# Tuning an antibody against ribonuclease VapC

The target is VapC, a ribonuclease from an unclassified Microbacterium. Our antibody Fv meets it at two helical stretches and the loops that follow them. Nothing here is measured: structures and binding effects alike are computational predictions.

Target sequence: MILVDSSMWIDYFRAAPSPRRSRMEALIIGGGEVVLTEPVVMELLSGVRGSKELALVESVAERVPVVAIDPSQDFRAAAELARASRSNGHPIRSMVDCLIAAVAIRNGIPLLHDDRDYGYLAEVSPLRFA

Starting antibody: VH: EVQLQQSGPELVKPGASVKMSCKASGYTDTLGWIHWVKQKPGQGLEWIGYIDSDNGDTKYNEKFKGKATLTSDKSSSTAYMELSSLTSEDSAVYYCARGVVPGYWGQGTLVTVSA VL: DIVMTQSPATLSVTPGDRVSLSCRASQSVTNYLHWYRQKSHESPRLLIKYASVLLSGIPSRFSGSGSGSDFTLSINSVEPEDVGVYYCQNNLNDIYTFGSGTKLEIK

A model of the two together, with the target as the first chain:
């Protein structure tokens, strides 16, 4: 299983045909390999441009499995990641990134991303990448 | 990539003090935590403490409280360790290392305490 | 203080052997356990973080396992370049403690 962050989804929805887009299509068509989590769904829905893109995002959210937030663990874990990264010299600007990372770590799922902040979070955690 | 350059070897007399440096380069954010680690010849690694180079906060191994003093200069990206009341037991290589899980290490500073 | 006990103290092997190095903590450190290798006259090098996560550039023959108080570093097929002293290190509660080390050498 692979948790795909918002930036990779947005690139998929908006990119012209490319090897990167084809890779995403192959992962999605393969089924069961790609998952979402509620923070990713929130970011995707908040960032849509018009009704056509909203329909695409809603379709993906309905068809792709969602690995649920655990409210008893994930918010505290996200806060700890943010503090550790700051102590490591790399303050993280988005707490949502920390939350997505916390879900990935708790489930032992590699993250597919295009944001250097996840690299910093991996320096202070067992976070792995696809 | 982060690089840590330590000051050169020191030959000192018992009872004296020595201050060594660890200069960081090749980073884009803040420096973060700098650790100091002792290694006597042919022996293992012993953690001395760390300094948060951003705000000056320190944490020490109890064994080294009173022996080691950690400071930093944020403007020059340099961390310092001073060892006081030197004895032959302080003869060792001293490393600095960066990170919450230390992954970038300096080359070490050899301290030799000799009468 | 958490005491980190490593065994064996020295391990002499033939190239191609599968080896396991043990690290035991006096109390649970959860997965706050990391592995370093120090070659002769060099600084320590971080190999594995959080018990099982290999650092970039570390060969896949290295692996780590365990949690709580018992941890293992394994080398699937030892190569001559793997000689050195291996240290485990915990950082639970921002207190840093190294194990005594295991010296890996070629027969």
């Amino acid at each position: 299983m692979i948790l795909v962050d918002s930036s990779m989804w947005i690139d998929y929805f908006r990119a012209a045909p490319s090897p990167r887009r084809s890779r995403m299509e192959a992962l999605i068509i393969g089924g069961g390999e790609v998952v979402l989590t509620e923070p990713v769904v929130m970011e995707l829905l908040s960032g849509v441009r018009g009704s056509k893109e909203l329909a695409l995002v809603e379709s993906v959210a309905e068809r792709v499995p969602v690995v649920a937030i655990d409210p008893s663990q994930d918010f505290r874990a996200a806060a700890e990641l943010a503090r550790a990264s700051r102590s490591n010299g790399h303050p993280i600007r988005s707490m949502v990134d920390c939350l997505i990372a916390a879900v990935a770590i708790r489930n032992g799922i590699p993250l597919l991303h295009d944001d250097r902040d996840y690299g910093y979070l991996a320096e202070v955690s067992p976070l792995r990448f696809a | 990539e982060v690089q840590l350059q330590q000051s050169g070897p020191e030959l000192v007399k018992p009872g004296a003090s020595v201050k060594m440096s660890c200069k960081a380069s090749g980073y884009t954010d803040t420096l973060g935590w700098i650790h100091w680690v002792k290694q006597k010849p042919g022996q293992g690694l012993e953690w001395i403490g760390y300094i948060d180079s951003d705000n000056g906060d320190t944490k020490y191994n109890e064994k080294f409280k009173g022996k080691a003093t950690l400071t930093s200069d944020k403007s020059s990206s340099t961390a310092y360790m001073e060892l006081s009341s030197l004895t032959s037991e302080d003869s060792a290589v001293y490393y600095c290392a960066r990170g919450v899980v230390p992954g970038y290490w300096g080359q070490g500073t050899l301290v030799t305490v000799s009468a | 203080d958490i005491v980190m006990t490593q065994s064996p103290a020295t391990l002499s092997v033939t190239p191609g052997d599968r080896v396991s190095l043990s690290c035991r903590a006096s109390q649970s450190v959860t997965n706050y356990l990391h592995w370093y290798r120090q070659k002769s006259h060099e600084s320590p090098r971080l190999l594995i973080k959080y018990a099982s996560v290999l650092l970039s550039g570390i060969p896949s023959r290295f692996s780590g396992s365990g949690s709580g108080s018992d941890f293992t570093l394994s080398i699937n097929s030892v190569e001559p370049e793997d000689v050195g002293v291996y240290y485990c290190q915990n950082n639970l509660n921002d207190i840093y403690t190294f194990g005594s080390g295991t010296k890996l050498e070629i027969k």

Numbering runs sequentially along each chain. Each round changes the parent, the best design so far.

1. Q: Would light-chain N31D/K49G be expected to mature affinity?

A: No, predicted affinity erodes sharply. Light-chain Asn31, in CDR-L1, only grazes target Pro126, while framework Lys49 hydrogen-bonds to the backbone of target Ala122. Glycine has no side chain to make that bond, a plausible cost, but the variant cannot be placed reliably and neither change is isolated.

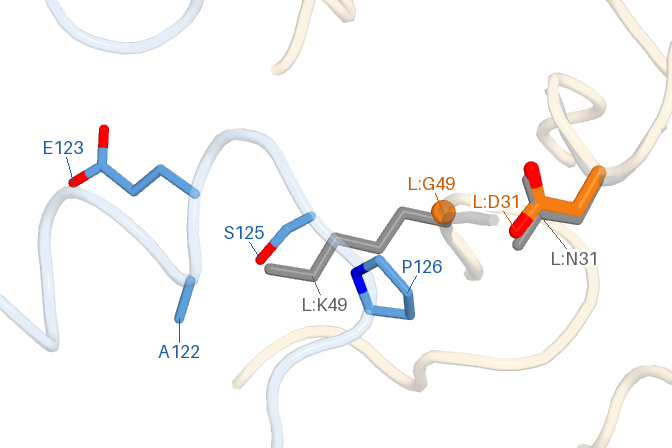
Light-chain N31D/K49G laid onto the parent's pose near target Ala122, Glu123, Ser125 and Pro126, with old side chains gray, new ones orange and the target blue. In every panel, a dashed line is a polar contact in that particular model; the discussion ignores those that don't recur across predictions.

2. Q: What would you expect heavy-chain W33D to do to binding?

A: Probably weaken it a great deal. Heavy-chain Trp33, in CDR-H1, rests against target Ser87 and shares a backbone hydrogen bond with it. Aspartate yields no dependable pose, perhaps because a small, charged group replaces a broad ring poorly.

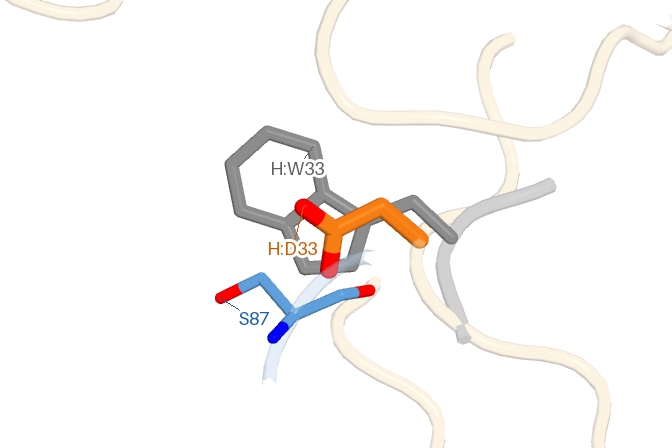
Heavy-chain W33D beside target Ser87.

3. Q: If built, would heavy-chain T30D/W33I outbind the parent?

A: Probably not; it is predicted to fall short. Heavy-chain Thr30, in CDR-H1, holds target Gly89 through both backbone and side-chain hydrogen bonds. Isoleucine keeps position 33 hydrophobic but gives up the ring against target Ser87. The pose is uncertain, and either change could be responsible.

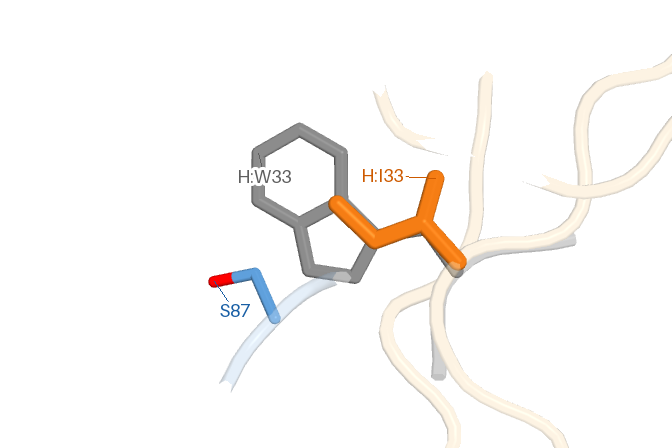
Heavy-chain W33I beside target Ser87.

4. Q: Is heavy-chain L31K/G99S beneficial, detrimental or neutral?

A: Strongly detrimental, by prediction. Heavy-chain Leu31 (CDR-H1) brushes target Asn88 and Gly89, and Gly99 (CDR-H3) brushes Asn88. The variant has no convincing pose, which these light contacts do not explain.

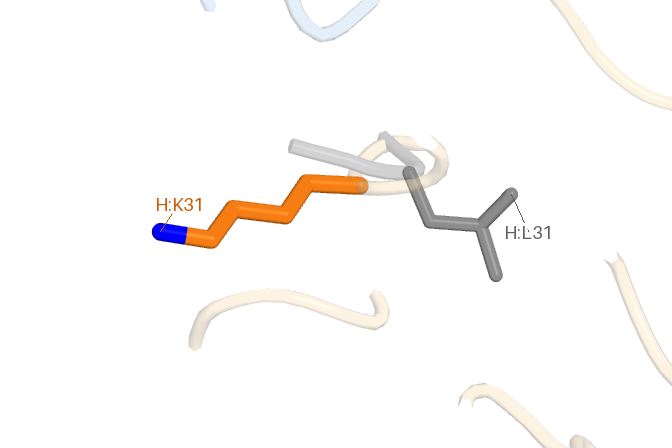
Heavy-chain L31K laid onto the parent's pose, with no target residue near enough to draw.

5. Q: Does heavy-chain G32S with light-chain N31L leave binding intact?

A: No, modelled binding is badly impaired. Heavy-chain Gly32, in CDR-H1, skims target Ser87, Asn88 and Gly89, where a side chain might crowd the loop. Light-chain leucine also removes a polar group near target Pro126. With no settled pose, the cause stays open.

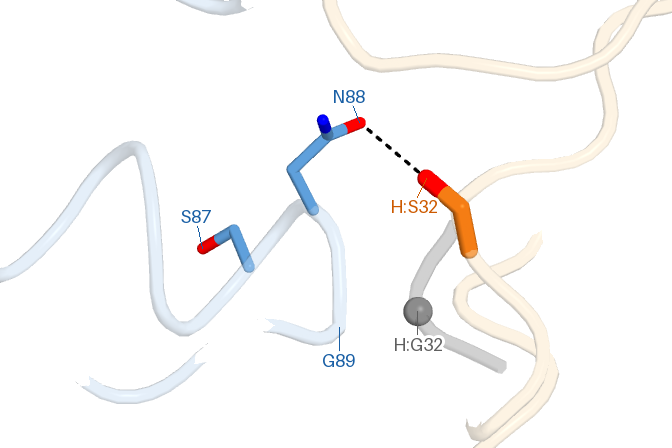
Heavy-chain G32S near target Ser87, Asn88 and Gly89.

6. Q: Quick check on heavy-chain V100P with light-chain N31D: gain, loss or wash?

A: A large predicted loss. Heavy-chain Val100, in CDR-H3, nestles against target Ser87, Asn88 and Val124, and its backbone hydrogen-bonds to Asn88. Proline lacks a backbone NH and restricts the loop, so it may disrupt this fit. The pose is unreliable, though, and N31D may contribute.

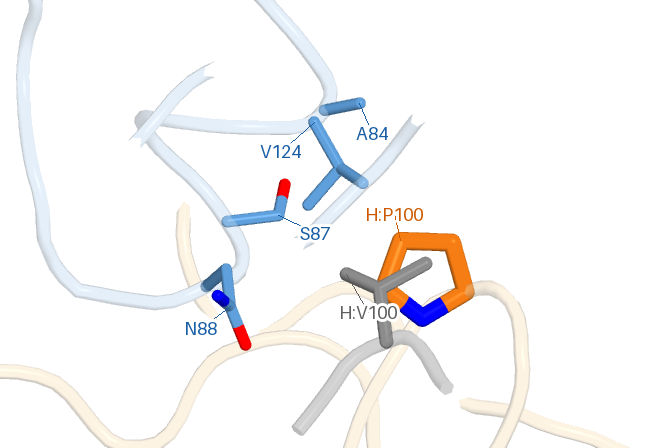
Heavy-chain V100P among target Ala84, Ser87, Asn88 and Val124.

7. Q: Would heavy-chain T30S/L31R count as affinity-maturing?

A: No, computed affinity drops steeply. Serine keeps the hydroxyl with which Thr30 bonds to target Gly89, while arginine brings bulk and charge where Leu31 has only glancing contact. No trustworthy pose emerges to show which matters.

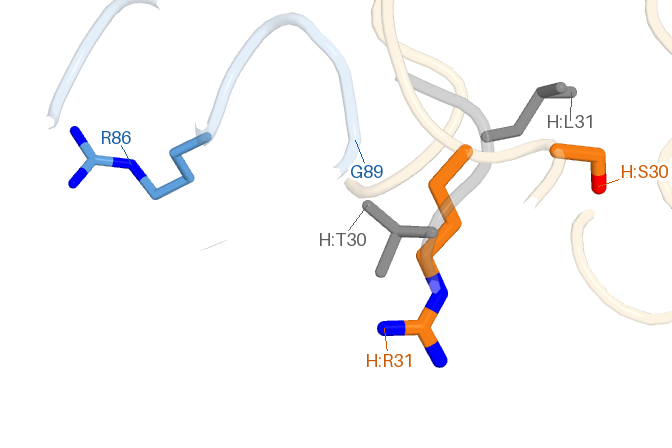
Heavy-chain T30S/L31R laid onto the parent's pose near target Arg86 and Gly89.

8. Q: What should heavy-chain T30E with light-chain N31D do to binding strength?

A: It is predicted to weaken it. Glutamate removes the threonine hydroxyl that bonds to target Gly89, and aspartate adds charge near target Pro126. An acid might seem to suit nearby target Arg86, but no firm pose supports that pairing.

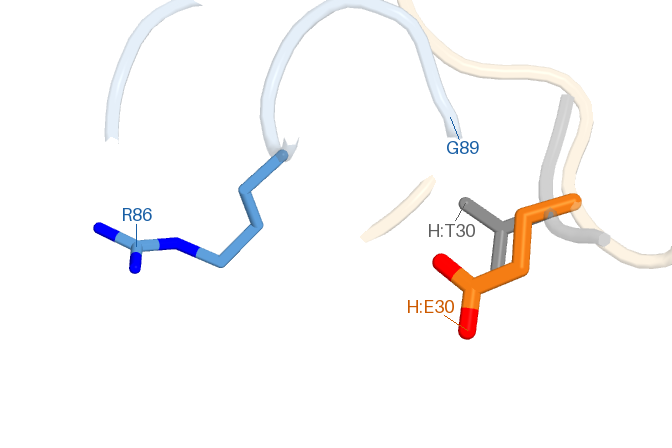
Heavy-chain T30E near target Arg86 and Gly89.

9. Q: Would a heavy-chain T30R variant beat the parent?

A: Most likely yes, by prediction. Arginine gives up threonine's side-chain hydrogen bond but keeps the backbone bond to target Gly89, and now lies against Gly89 and Pro91. The hydroxyl is therefore dispensable, and packing by arginine's long stem plausibly explains the gain. This becomes the parent.

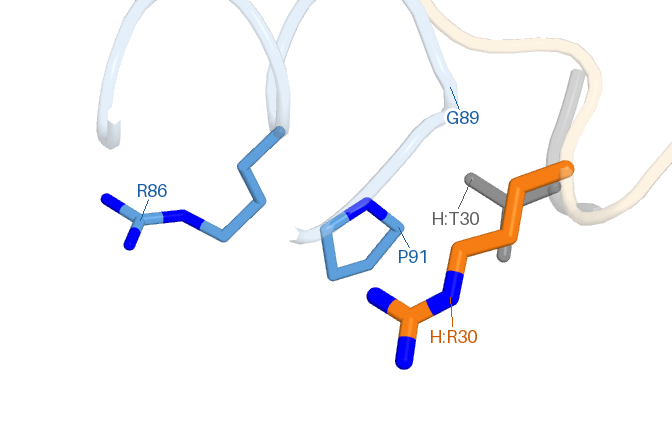
Heavy-chain T30R with target Arg86, Gly89 and Pro91.

10. Q: Which label fits heavy-chain R98Y/V100H: beneficial, detrimental or neutral?

A: Beneficial, as modelled. In CDR-H3, Tyr98 loses arginine's hydrogen bond to the backbone of target Asn88 and only grazes Asn88 and Gly89. His100 keeps valine's contacts with target Asn88 and Val124, reaches Ala84, and hydrogen-bonds to Ser87. Light-chain Lys49 also gains a bond to the backbone of target Glu123. A polar ring seems to suit this partly polar patch, although neither change is tested alone. Both carry forward.

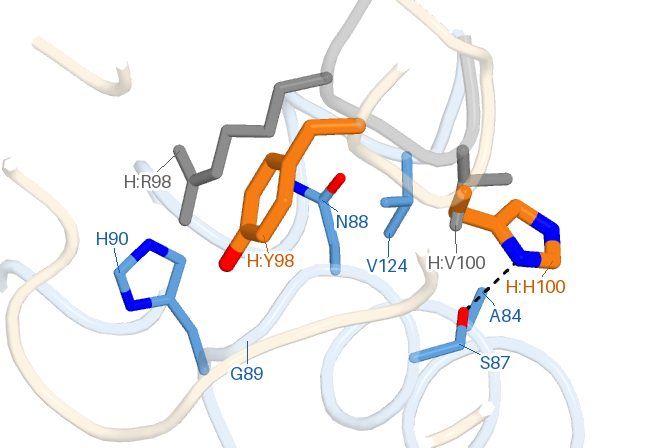
Heavy-chain R98Y/V100H with target Ala84, Ser87, Asn88, Gly89, His90 and Val124.

11. Q: Does binding survive heavy-chain G99S on its own?

A: Predicted binding suffers severely. Gly99 touches target Ser87 and Asn88 only lightly, yet serine leaves no reliable pose. CDR-H3 may need glycine's small size or backbone freedom here, which could also account for round 4.

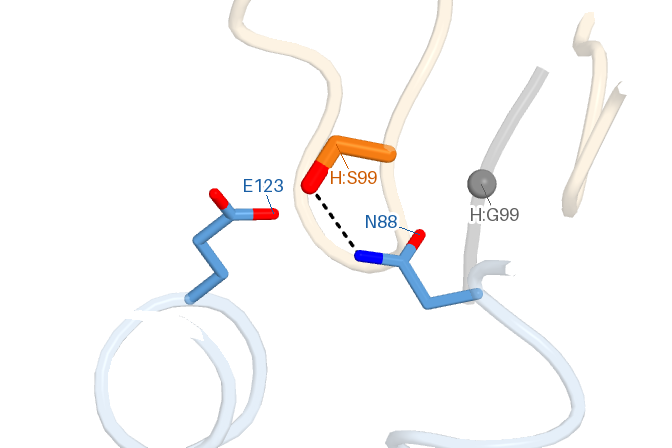
Heavy-chain G99S near target Asn88 and Glu123.

12. Q: Heavy-chain G103R with light-chain Y32K: gain, loss or wash?

A: A predicted gain. In CDR-L1, Tyr32's hydrogen bond to target Glu80 gives way to a salt bridge from Lys32. Heavy-chain position 103, in CDR-H3, has no steady target contact before or after, and heavy-chain Asp29 stops packing against target His90. The charge pair is the likelier explanation, but it is not isolated. Both changes join the parent.

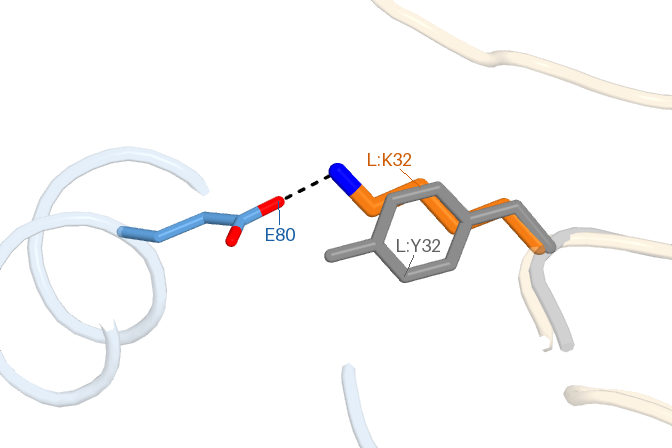
Light-chain Y32K beside target Glu80.

13. Q: Would heavy-chain G99S with light-chain Y50E mature affinity?

A: No, expected affinity falls a long way. Light-chain Tyr50, in CDR-L2, lies across target Val124, Ser125 and Pro126 and hydrogen-bonds to the Val124 backbone. Glutamate removes that ring, and the pose becomes uncertain. G99S is very costly by itself, so Y50E's share is unknown.

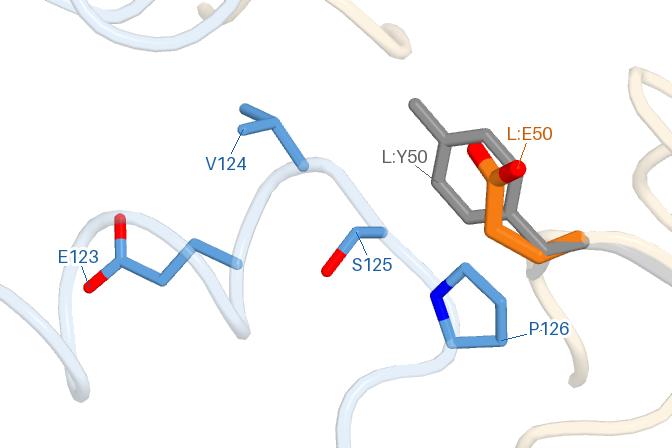
Light-chain Y50E laid onto the parent's pose near target Glu123, Val124, Ser125 and Pro126.

14. Q: What would you expect of heavy-chain W33N/G99S?

A: Much weaker predicted binding. Asn33 keeps tryptophan's backbone bond and packing with target Ser87, and Ser99 turns a glancing contact into a hydrogen bond with target Asn88. Heavy-chain Tyr98 gains a bond to the Asn88 backbone, and Asp29 packs against target His90 again. These contacts do not explain the loss; loop strain or the missing ring might.

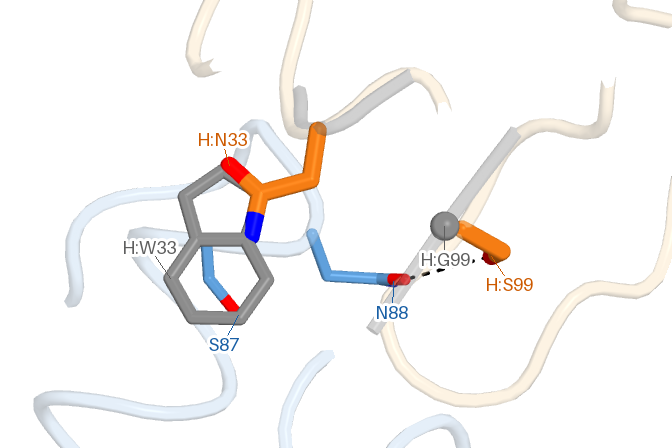
Heavy-chain W33N/G99S beside target Ser87 and Asn88.

The best design comes from round 12, carrying heavy-chain T30R/R98Y/V100H/G103R and light-chain Y32K. It has a confidently modelled interface and is predicted to bind far better than the start.

Final antibody: VH: EVQLQQSGPELVKPGASVKMSCKASGYTDRLGWIHWVKQKPGQGLEWIGYIDSDNGDTKYNEKFKGKATLTSDKSSSTAYMELSSLTSEDSAVYYCAYGHVPRYWGQGTLVTVSA VL: DIVMTQSPATLSVTPGDRVSLSCRASQSVTNKLHWYRQKSHESPRLLIKYASVLLSGIPSRFSGSGSGSDFTLSINSVEPEDVGVYYCQNNLNDIYTFGSGTKLEIK

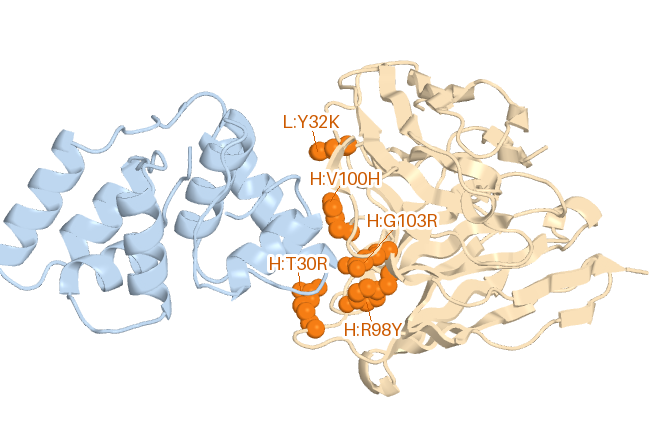
The final complex, with the target pale blue, the antibody pale orange and changed side chains as orange spheres.

So what does VapC want? The predictions favor a heavy chain that follows target Ser87 through Pro91. That means Asp29 bonding to His90, a long Arg30 against Gly89 and Pro91 despite the like charge of target Arg86, a bulky Trp33 at Ser87, and a polar ring, His100, among Ala84, Ser87, Asn88 and Val124.

On the light chain, they favor a positive Lys32 facing target Glu80, Lys49 bonding to the backbone of Ala122 and Glu123, an aromatic Tyr50 across Val124 to Pro126, and a hydrophobic Val53 on Pro126.

The clearest changes to avoid are heavy-chain W33D and G99S, each very costly alone in the predictions. Acids at heavy-chain 30, proline at heavy-chain 100, and replacements at heavy-chain 31 and 32 or light-chain 31, 49 and 50 appear only in losing pairs, so the case against each is weaker.